# Changing a minibinder for an Asp23/Gls24 protein, one residue at a time

The target is an Asp23/Gls24 family envelope stress response protein from Novibacillus thermophilus. Its binding site combines an exposed strand edge with a neighbouring helix and loop.

Target sequence: MKTMEHQDWTPFDQTALGTVEIAPEVIEFIAGTAALDVEGVHALSGGFVGDIQEKLGRKNVRKGIRVRIGDQEVEVALSVIMVYGSSIPRVANELQHKVKQSIETMTSLTVKRVNVYVTGVAWDK

The 65-residue binder pairs its first two strands with that edge and lays a helix alongside.

Starting binder: GEVRTVPVGFRFRYEDPDGPFYRVYDLDTDTEIGVFNANDPEIDAINAAMQAIVDAAIEAYEAAQ

A model of the two together, with the target as the first chain:
């Protein structure tokens, strides 16, 4: 978009006072914090298969979190390492529920989707 | 004890609020493991299939030690 090519700052996109622009980093932080509270989650992983974002060295709480913010809704993908012996599908369901609940409680966004990627399993040998 | 990690590849697709079902994929073989509702008794059978994959990964890891 040429007339708006200075997209690194766009103060005039605030044509309607009361419009809330939520930075993806805020959603990532909310999701990551919620995910780490779920029993059966060992860690967030930066390991989306083929995910270049992992290489950028994001903080542990936001590591392995991807968000897509649309008009009043958000899609979230989580990449996690689970604890051996946990029921993997039950932990994934709890992750989804808790992340959705946290985002919708703290923002005005509707969570359309929470995809969970399990990229590893950790055990104490 | 030491904490060890083996790589696995599972994807759970969930659409809320209209989609009470889960689709689970094994990303290594690009195959669907199953489809279930979170309250469905089939969740235990799907978990057992996933645990078998995890156990095989752990066995391979330990054999390489």
């Amino acid at each position: 978009m040429k007339t708006m090519e200075h997209q690194d700052w766009t103060p005039f996109d605030q044509t309607a006072l009361g419009t809330v622009e939520i930075a993806p980093e805020v959603i990532e932080f909310i999701a990551g914090t919620a995910a780490l509270d779920v029993e059966g989650v060992h860690a967030l992983s930066g390991g989306f298969v083929g995910d270049i974002q992992e290489k950028l060295g994001r903080k542990n709480v936001r590591k392995g979190i991807r968000v897509r913010i649309g008009d009043q809704e958000v899609e979230v993908a989580l990449s996690v390492i689970m604890v051996y012996g946990s029921s993997i599908p039950r932990v994934a369901n709890e992750l989804q529920h808790k992340v959705k609940q946290s985002i919708e409680t703290m923002t005005s966004l509707t969570v359309k989707r929470v995809n969970v990627y399990v990229t590893g399993v950790a055990w104490d040998k | 004890g030491e904490v060890r990690t083996v790589p696995v590849g599972f994807r759970f697709r969930y659409e809320d609020p209209d989609g009470p079902f889960y689709r689970v994929y094994d990303l290594d073989t690009d195959t669907e493991i199953g489809v279930f509702n979170a309250n469905d008794p089939e969740i235990d059978a799907i978990n057992a299939a996933m645990q078998a994959i995890v156990d095989a990964a752990i066995e391979a890891y330990e054999a390489a030690q």

Each variant is compared with the parent sequence, the best design so far. All structures and outcomes here come from computer prediction, with nothing measured in an assay.

## F12L

Binder Phe12 rests against target Ile88, Pro89, Ala92, Val116 and Val118. What does a smaller leucine do here?

Result: Predicted affinity is about the same, and the parent stays. Leucine keeps the backbone hydrogen bond to target Val116 and the packing on Pro89 and Ala92, which may be enough.

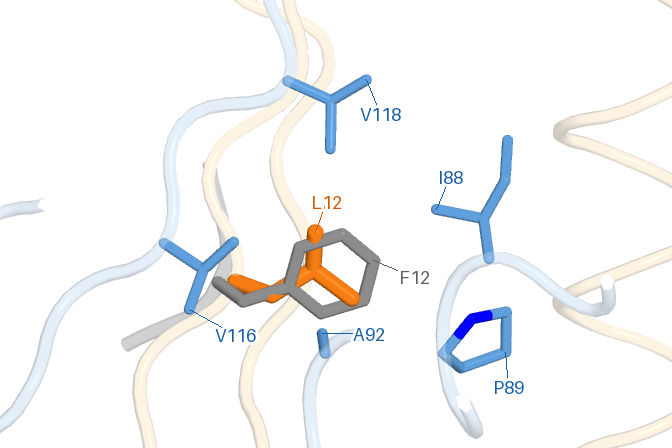
F12L beside target Ile88, Pro89 and Ala92, with the old side chain gray, the new one orange and target residues blue. Here and below, any dashes link polar atoms that lie close in one sampled model; the text counts only contacts that most of the models share.

## D55T

Asp55, on the binder helix, hydrogen-bonds to target Tyr84. How does threonine compare?

Result: The predicted effect is neutral, so aspartate remains. Threonine also bonds to Tyr84, suggesting that this contact needs no charge.

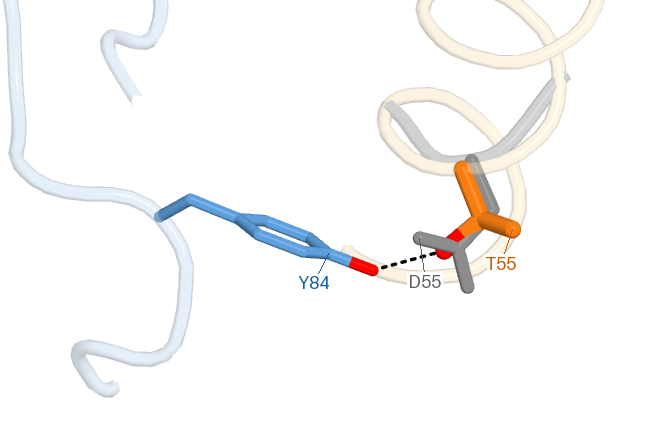
D55T next to target Tyr84.

## G1Y

Gly1, at the binder's tip, only grazes target Asp124 and Lys125. What happens with tyrosine?

Result: The variant underperforms in silico and is dropped. Tyrosine finds no lasting contact, and binder Glu2 loses a hydrogen bond to target Asp124, perhaps because the added bulk shifts the chain end.

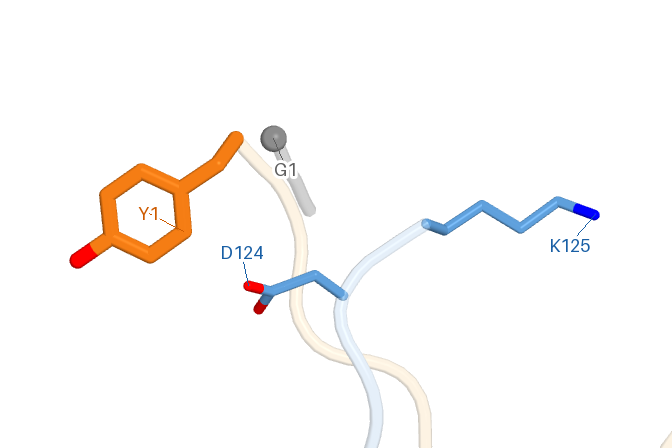
G1Y near target Asp124 and Lys125.

## E15R

Binder loop residue Glu15 forms a salt bridge with target Arg113. What does reversing its charge do?

Result: Predicted affinity barely moves, and the parent stands. Two positive charges now sit close together, so the original bridge probably contributes little.

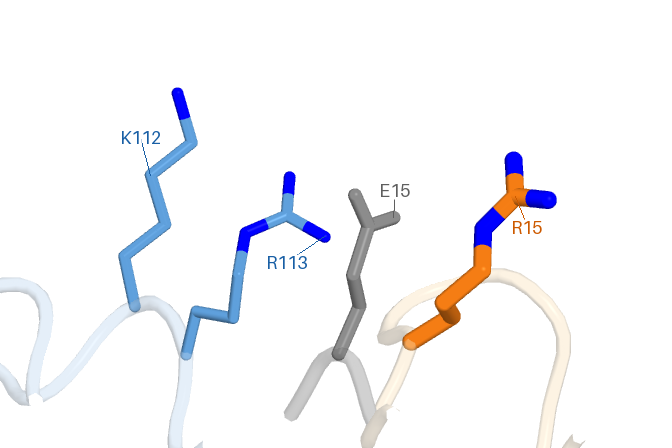
E15R with target Lys112 and Arg113.

## P7K

Pro7, in the binder's first strand, brushes target Thr119 and Gly120. How does lysine fare?

Result: It performs much like the parent in silico and is not adopted. Its contact is just as faint, which likely explains the tie.

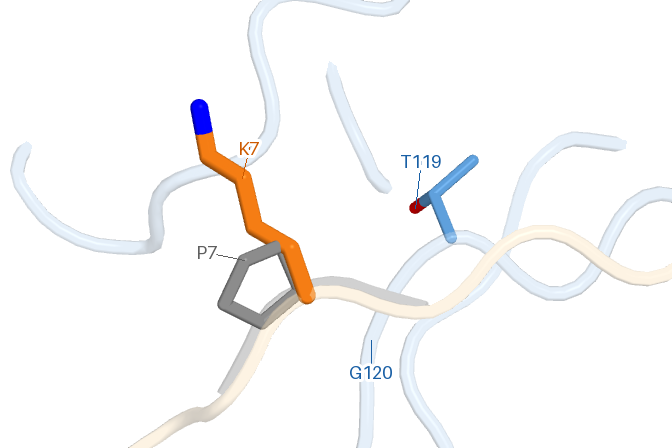
P7K beside target Thr119 and Gly120.

## L27V

Leu27 reaches from a binder loop to target Tyr117. What if it is shortened to valine?

Result: The predicted effect is negligible, and leucine stays. Valine has no consistent contact with the target, so this packing appears dispensable.

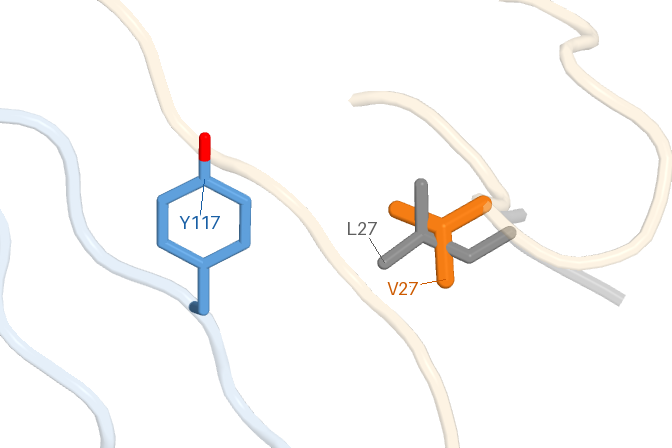
L27V near target Tyr117.

## F10A

Phe10, in the binder's second strand, nestles against target Ile88 and Val118. What follows when alanine replaces it?

Result: Predicted affinity decreases, so phenylalanine is retained. The backbone bond to Val118 survives, but the side-chain packing disappears. The ring probably buries hydrophobic surface that a methyl group cannot cover.

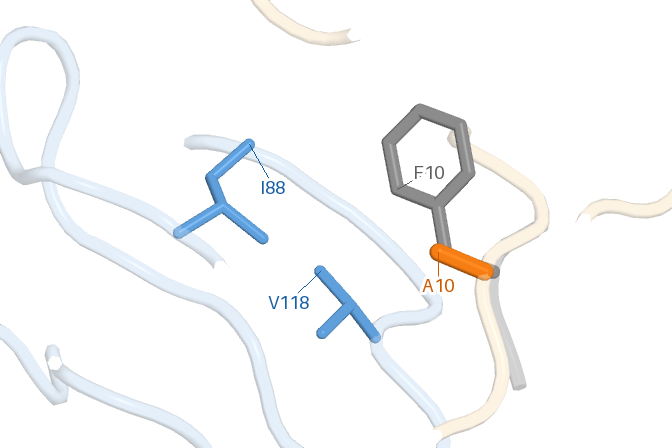
F10A with target Ile88 and Val118.

## E15D

Binder Glu15 both leans on target Arg113 and pairs with its charge. How does the shorter aspartate compare?

Result: The two are about level in silico, and glutamate stays. Aspartate keeps the salt bridge without the packing. Since arginine also ties, this position seems permissive.

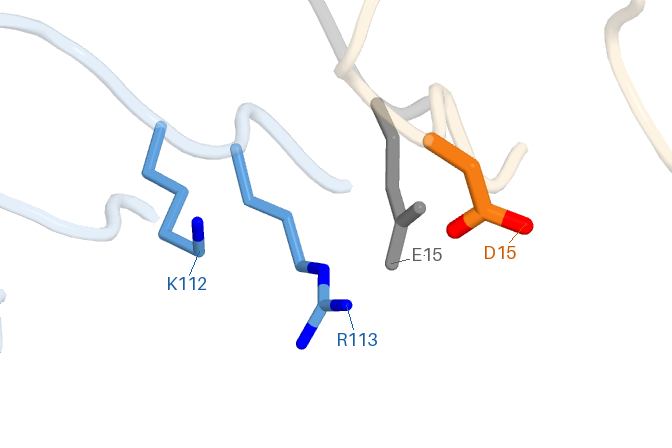
E15D with target Lys112 and Arg113.

## I43G

Ile43, in the binder helix, lies against target Pro89 and Arg90. What does glycine do here?

Result: The predicted effect is negative, and the change is discarded. Glycine makes no stable contact, and binder Asp44 loses its salt bridge to target Arg90. Lost packing is a likely cause, possibly compounded by glycine loosening the helix.

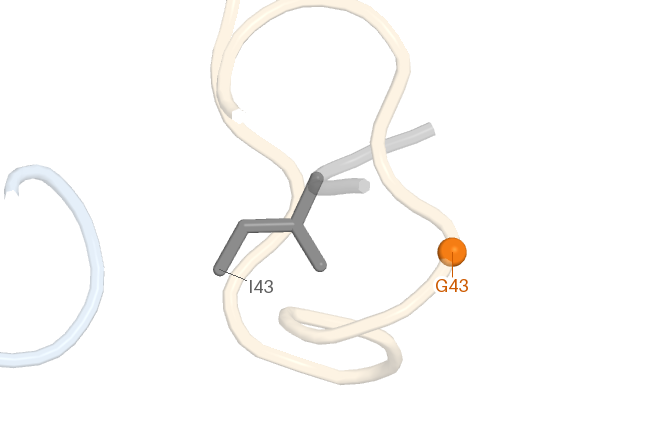
I43G, with the old binder overlaid on the new pose.

## V54A

Further along the binder helix, Val54 meets target Tyr84 and Val121. How does alanine fare?

Result: It underperforms in silico, leaving valine in place. Alanine touches the same residues, so the contacts alone do not explain the drop. It may fill the space less snugly.

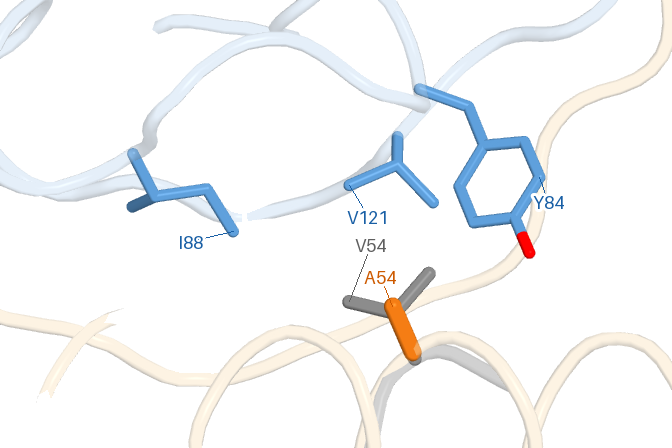
V54A among target Tyr84, Ile88 and Val121.

## D16V

Binder loop residue Asp16 makes a salt bridge to target Lys100 and a backbone bond to Lys112. What happens with uncharged valine?

Result: Predicted affinity holds roughly steady, and the parent is kept. Valine preserves the backbone bond and leans on Lys112, perhaps offsetting the lost bridge.

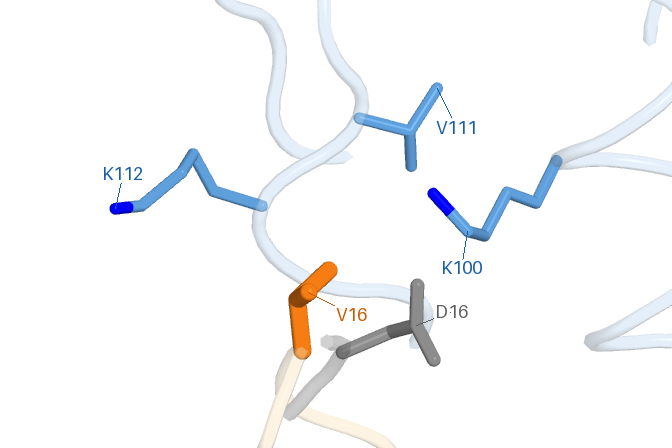
D16V near target Lys100, Val111 and Lys112.

## Y14K

Tyr14, in the binder's second strand, sits against target Gln96. What does lysine do in its place?

Result: Predicted affinity increases, and Y14K enters the parent sequence. Lysine still contacts Gln96, while binder Tyr22 bonds to target Asn93, binder Ile46 meets target Pro89, and binder Glu15 loses its salt bridge. The Tyr22 bond also appears in variants that bring no benefit, so it is an unconvincing explanation alone. A slender, flexible side chain may simply fit better.

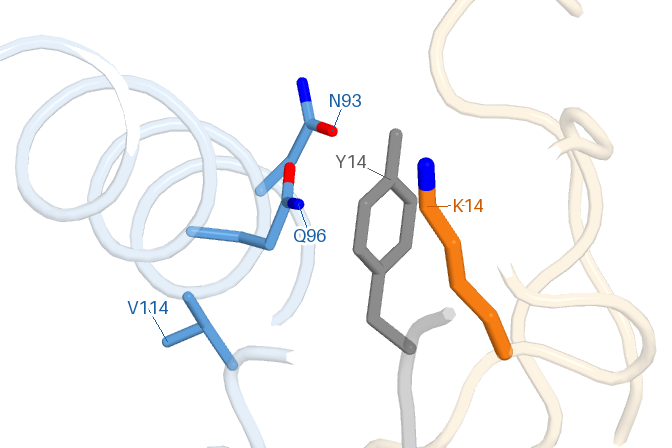
Y14K with target Asn93, Gln96 and Val114.

## I43R

Binder Ile43 covers target Pro89 and Arg90. How does a long, charged arginine compare?

Result: This variant underperforms the Y14K parent in silico and is set aside. Arginine settles on no target residue, binder Asp44 again loses its salt bridge, and binder Phe10 leaves target Ile88. Repulsion from Arg90 may contribute, but the loss shared with glycine is hydrophobic packing.

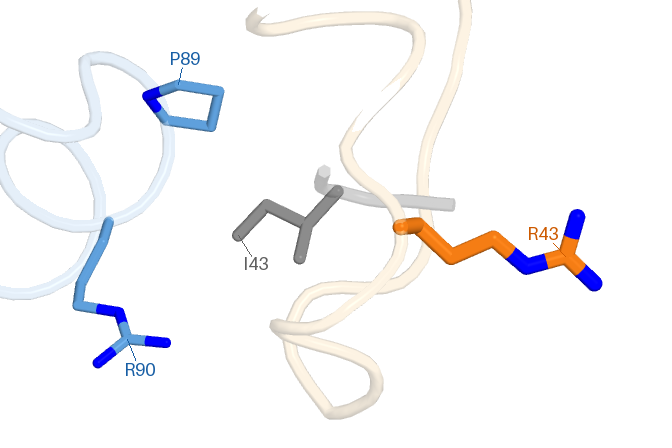
I43R beside target Pro89 and Arg90.

## N47S

Asn47, on the binder helix, touches target Ser87 and Pro89 and hydrogen-bonds to the backbone of Ile88. What happens with serine?

Result: Predicted affinity decreases, so asparagine stays. Serine still touches Pro89 but bonds to Ser87 instead, and binder Gln51 loses its bond to the backbone of target Ser86. Asparagine's longer amide probably suits this stretch of backbone better.

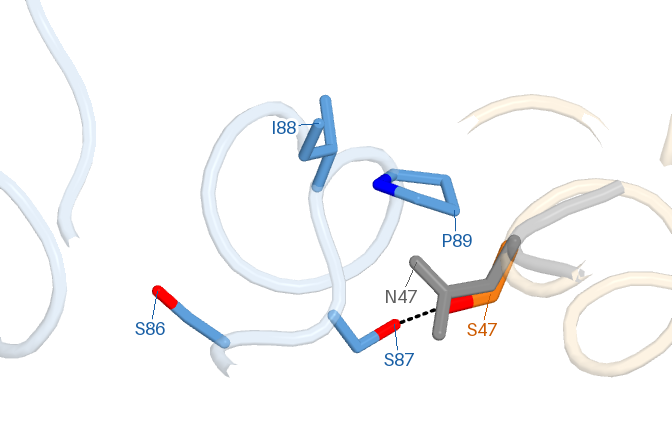
N47S alongside target Ser86, Ser87, Ile88 and Pro89.

## K14H

Binder Lys14 lies along target Gln96. How does histidine fare?

Result: The predicted effect is negative, and lysine remains. Histidine leaves Gln96 and only skims target Arg113. It may lack the reach that lysine and tyrosine share.

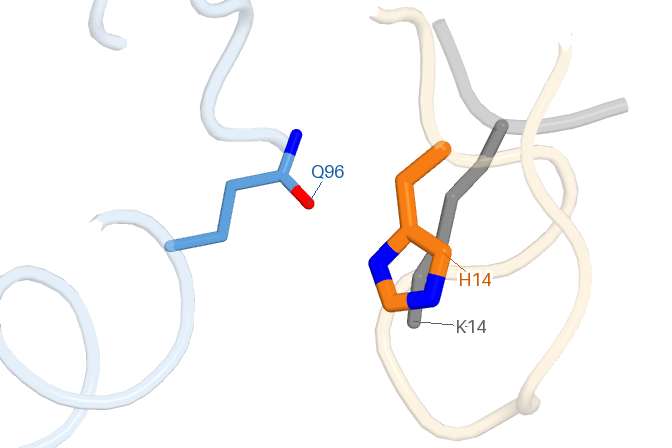
K14H near target Gln96.

## V8F

Val8, between the binder's first two strands, fits against target Val118, Thr119 and Gly120. What does a larger phenylalanine do?

Result: Predicted affinity decreases sharply, and valine is kept. Phenylalanine retains the backbone bond to Thr119 but trades packing there for target Val121, while binder Ile46 leaves target Pro89. The ring may crowd a tight spot, though these shifts do not clearly explain so large a drop.

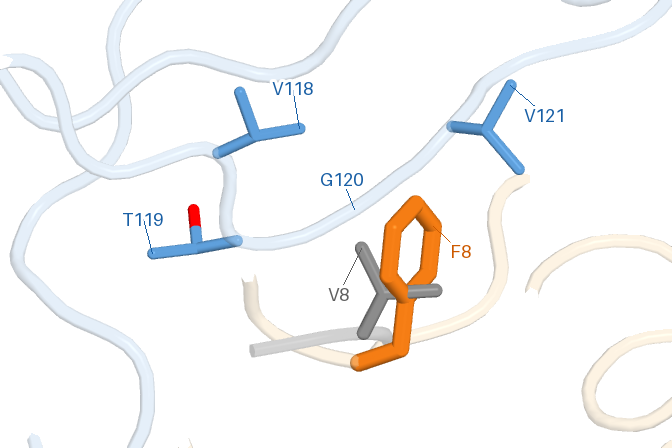
V8F against target Val118, Thr119, Gly120 and Val121.

## F12L with Lys14 present

In the current parent, binder Phe12 contacts target Ile88, Pro89, Ala92 and Val118. How does leucine compare in this background?

Result: The variant outperforms in silico and becomes the parent sequence. Leucine again keeps Pro89, Ala92 and the backbone bond to target Val116. Binder Arg13 and Pro17 gain packing on target Asn115 and Lys112, respectively. The same change is neutral alongside Tyr14, so Lys14 may let the strand settle differently.

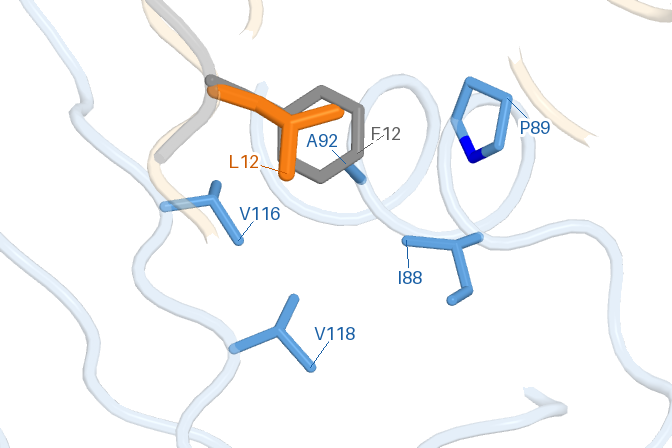
F12L among target Ile88, Pro89, Ala92, Val116 and Val118.

## P7N

Binder Pro7 has only glancing contact with target Thr119 and Gly120. What happens with asparagine?

Result: Predicted affinity is essentially unchanged, and proline stays. Like lysine, asparagine hardly engages the target, suggesting that this side chain matters little.

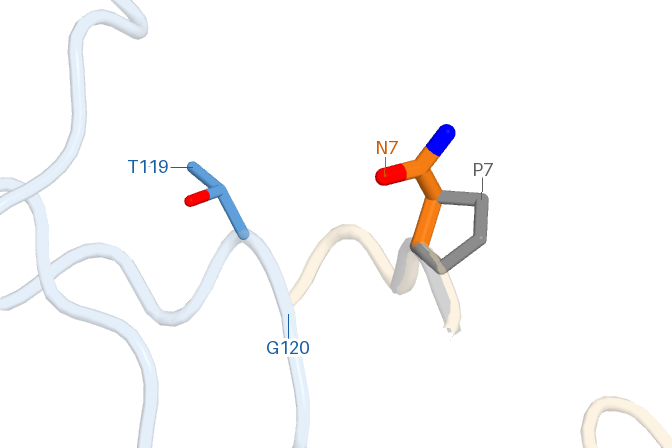
P7N beside target Thr119 and Gly120.

## V6N

Val6, in the binder's first strand, presses on target Trp123 and pairs with the backbone of Val121. What does polar asparagine do here?

Result: The predicted effect is strongly negative, and the change is rejected. The backbone bond persists, but the Trp123 packing goes. Binder Val8 also loses packing on target Thr119, and binder Lys14 its hydrogen bond to target Arg113. A nonpolar, strand-favoring valine likely helps seat the whole edge.

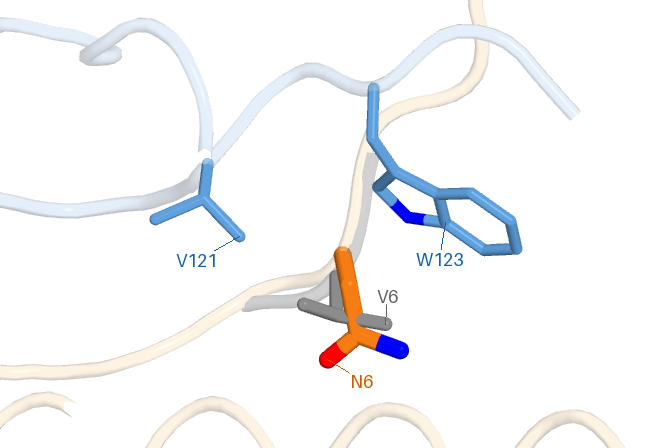
V6N with target Val121 and Trp123.

## The final design

The best design carries Y14K and F12L, and it far outperforms the starting binder in silico.

Final binder: GEVRTVPVGFRLRKEDPDGPFYRVYDLDTDTEIGVFNANDPEIDAINAAMQAIVDAAIEAYEAAQ

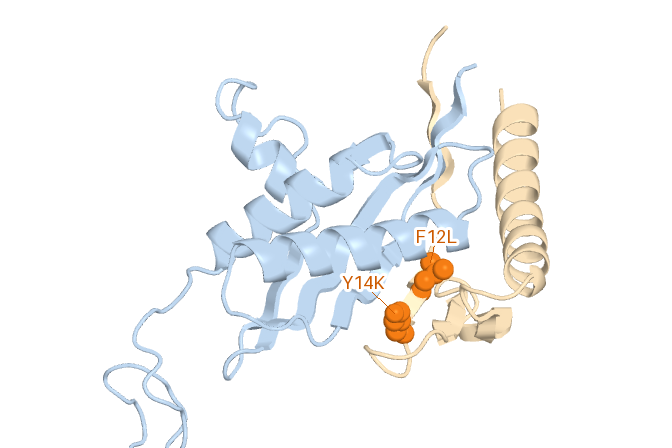
The final complex, with the target pale blue, the binder pale orange and the changed side chains, Leu12 and Lys14, as orange spheres.

## What this target wants from a binder

The predictions favor backbone pairing along the target's strand edge, supported by well-sized hydrophobic side chains. On the binder, that means valine at 6 against target Trp123, compact valine at 8 near Thr119, and phenylalanine at 10 over Ile88 and Val118. Lysine is the preferred residue tested at binder position 14, beside target Gln96, and with it present, leucine is favored at 12.

On the binder helix, the models prefer isoleucine at 43 against target Pro89 and Arg90, asparagine at 47 to reach the Ile88 backbone, and valine at 54 against Tyr84 and Val121. Binder positions 7, 15, 16, 27 and 55 tolerate the changes tried, even some that remove a salt bridge.

To preserve predicted affinity, above all avoid a polar residue like asparagine at binder position 6 and a bulky ring at 8. The predictions also disfavor shrinking positions 10, 43, 47 or 54, and placing arginine at 43, histidine at 14 or tyrosine at 1.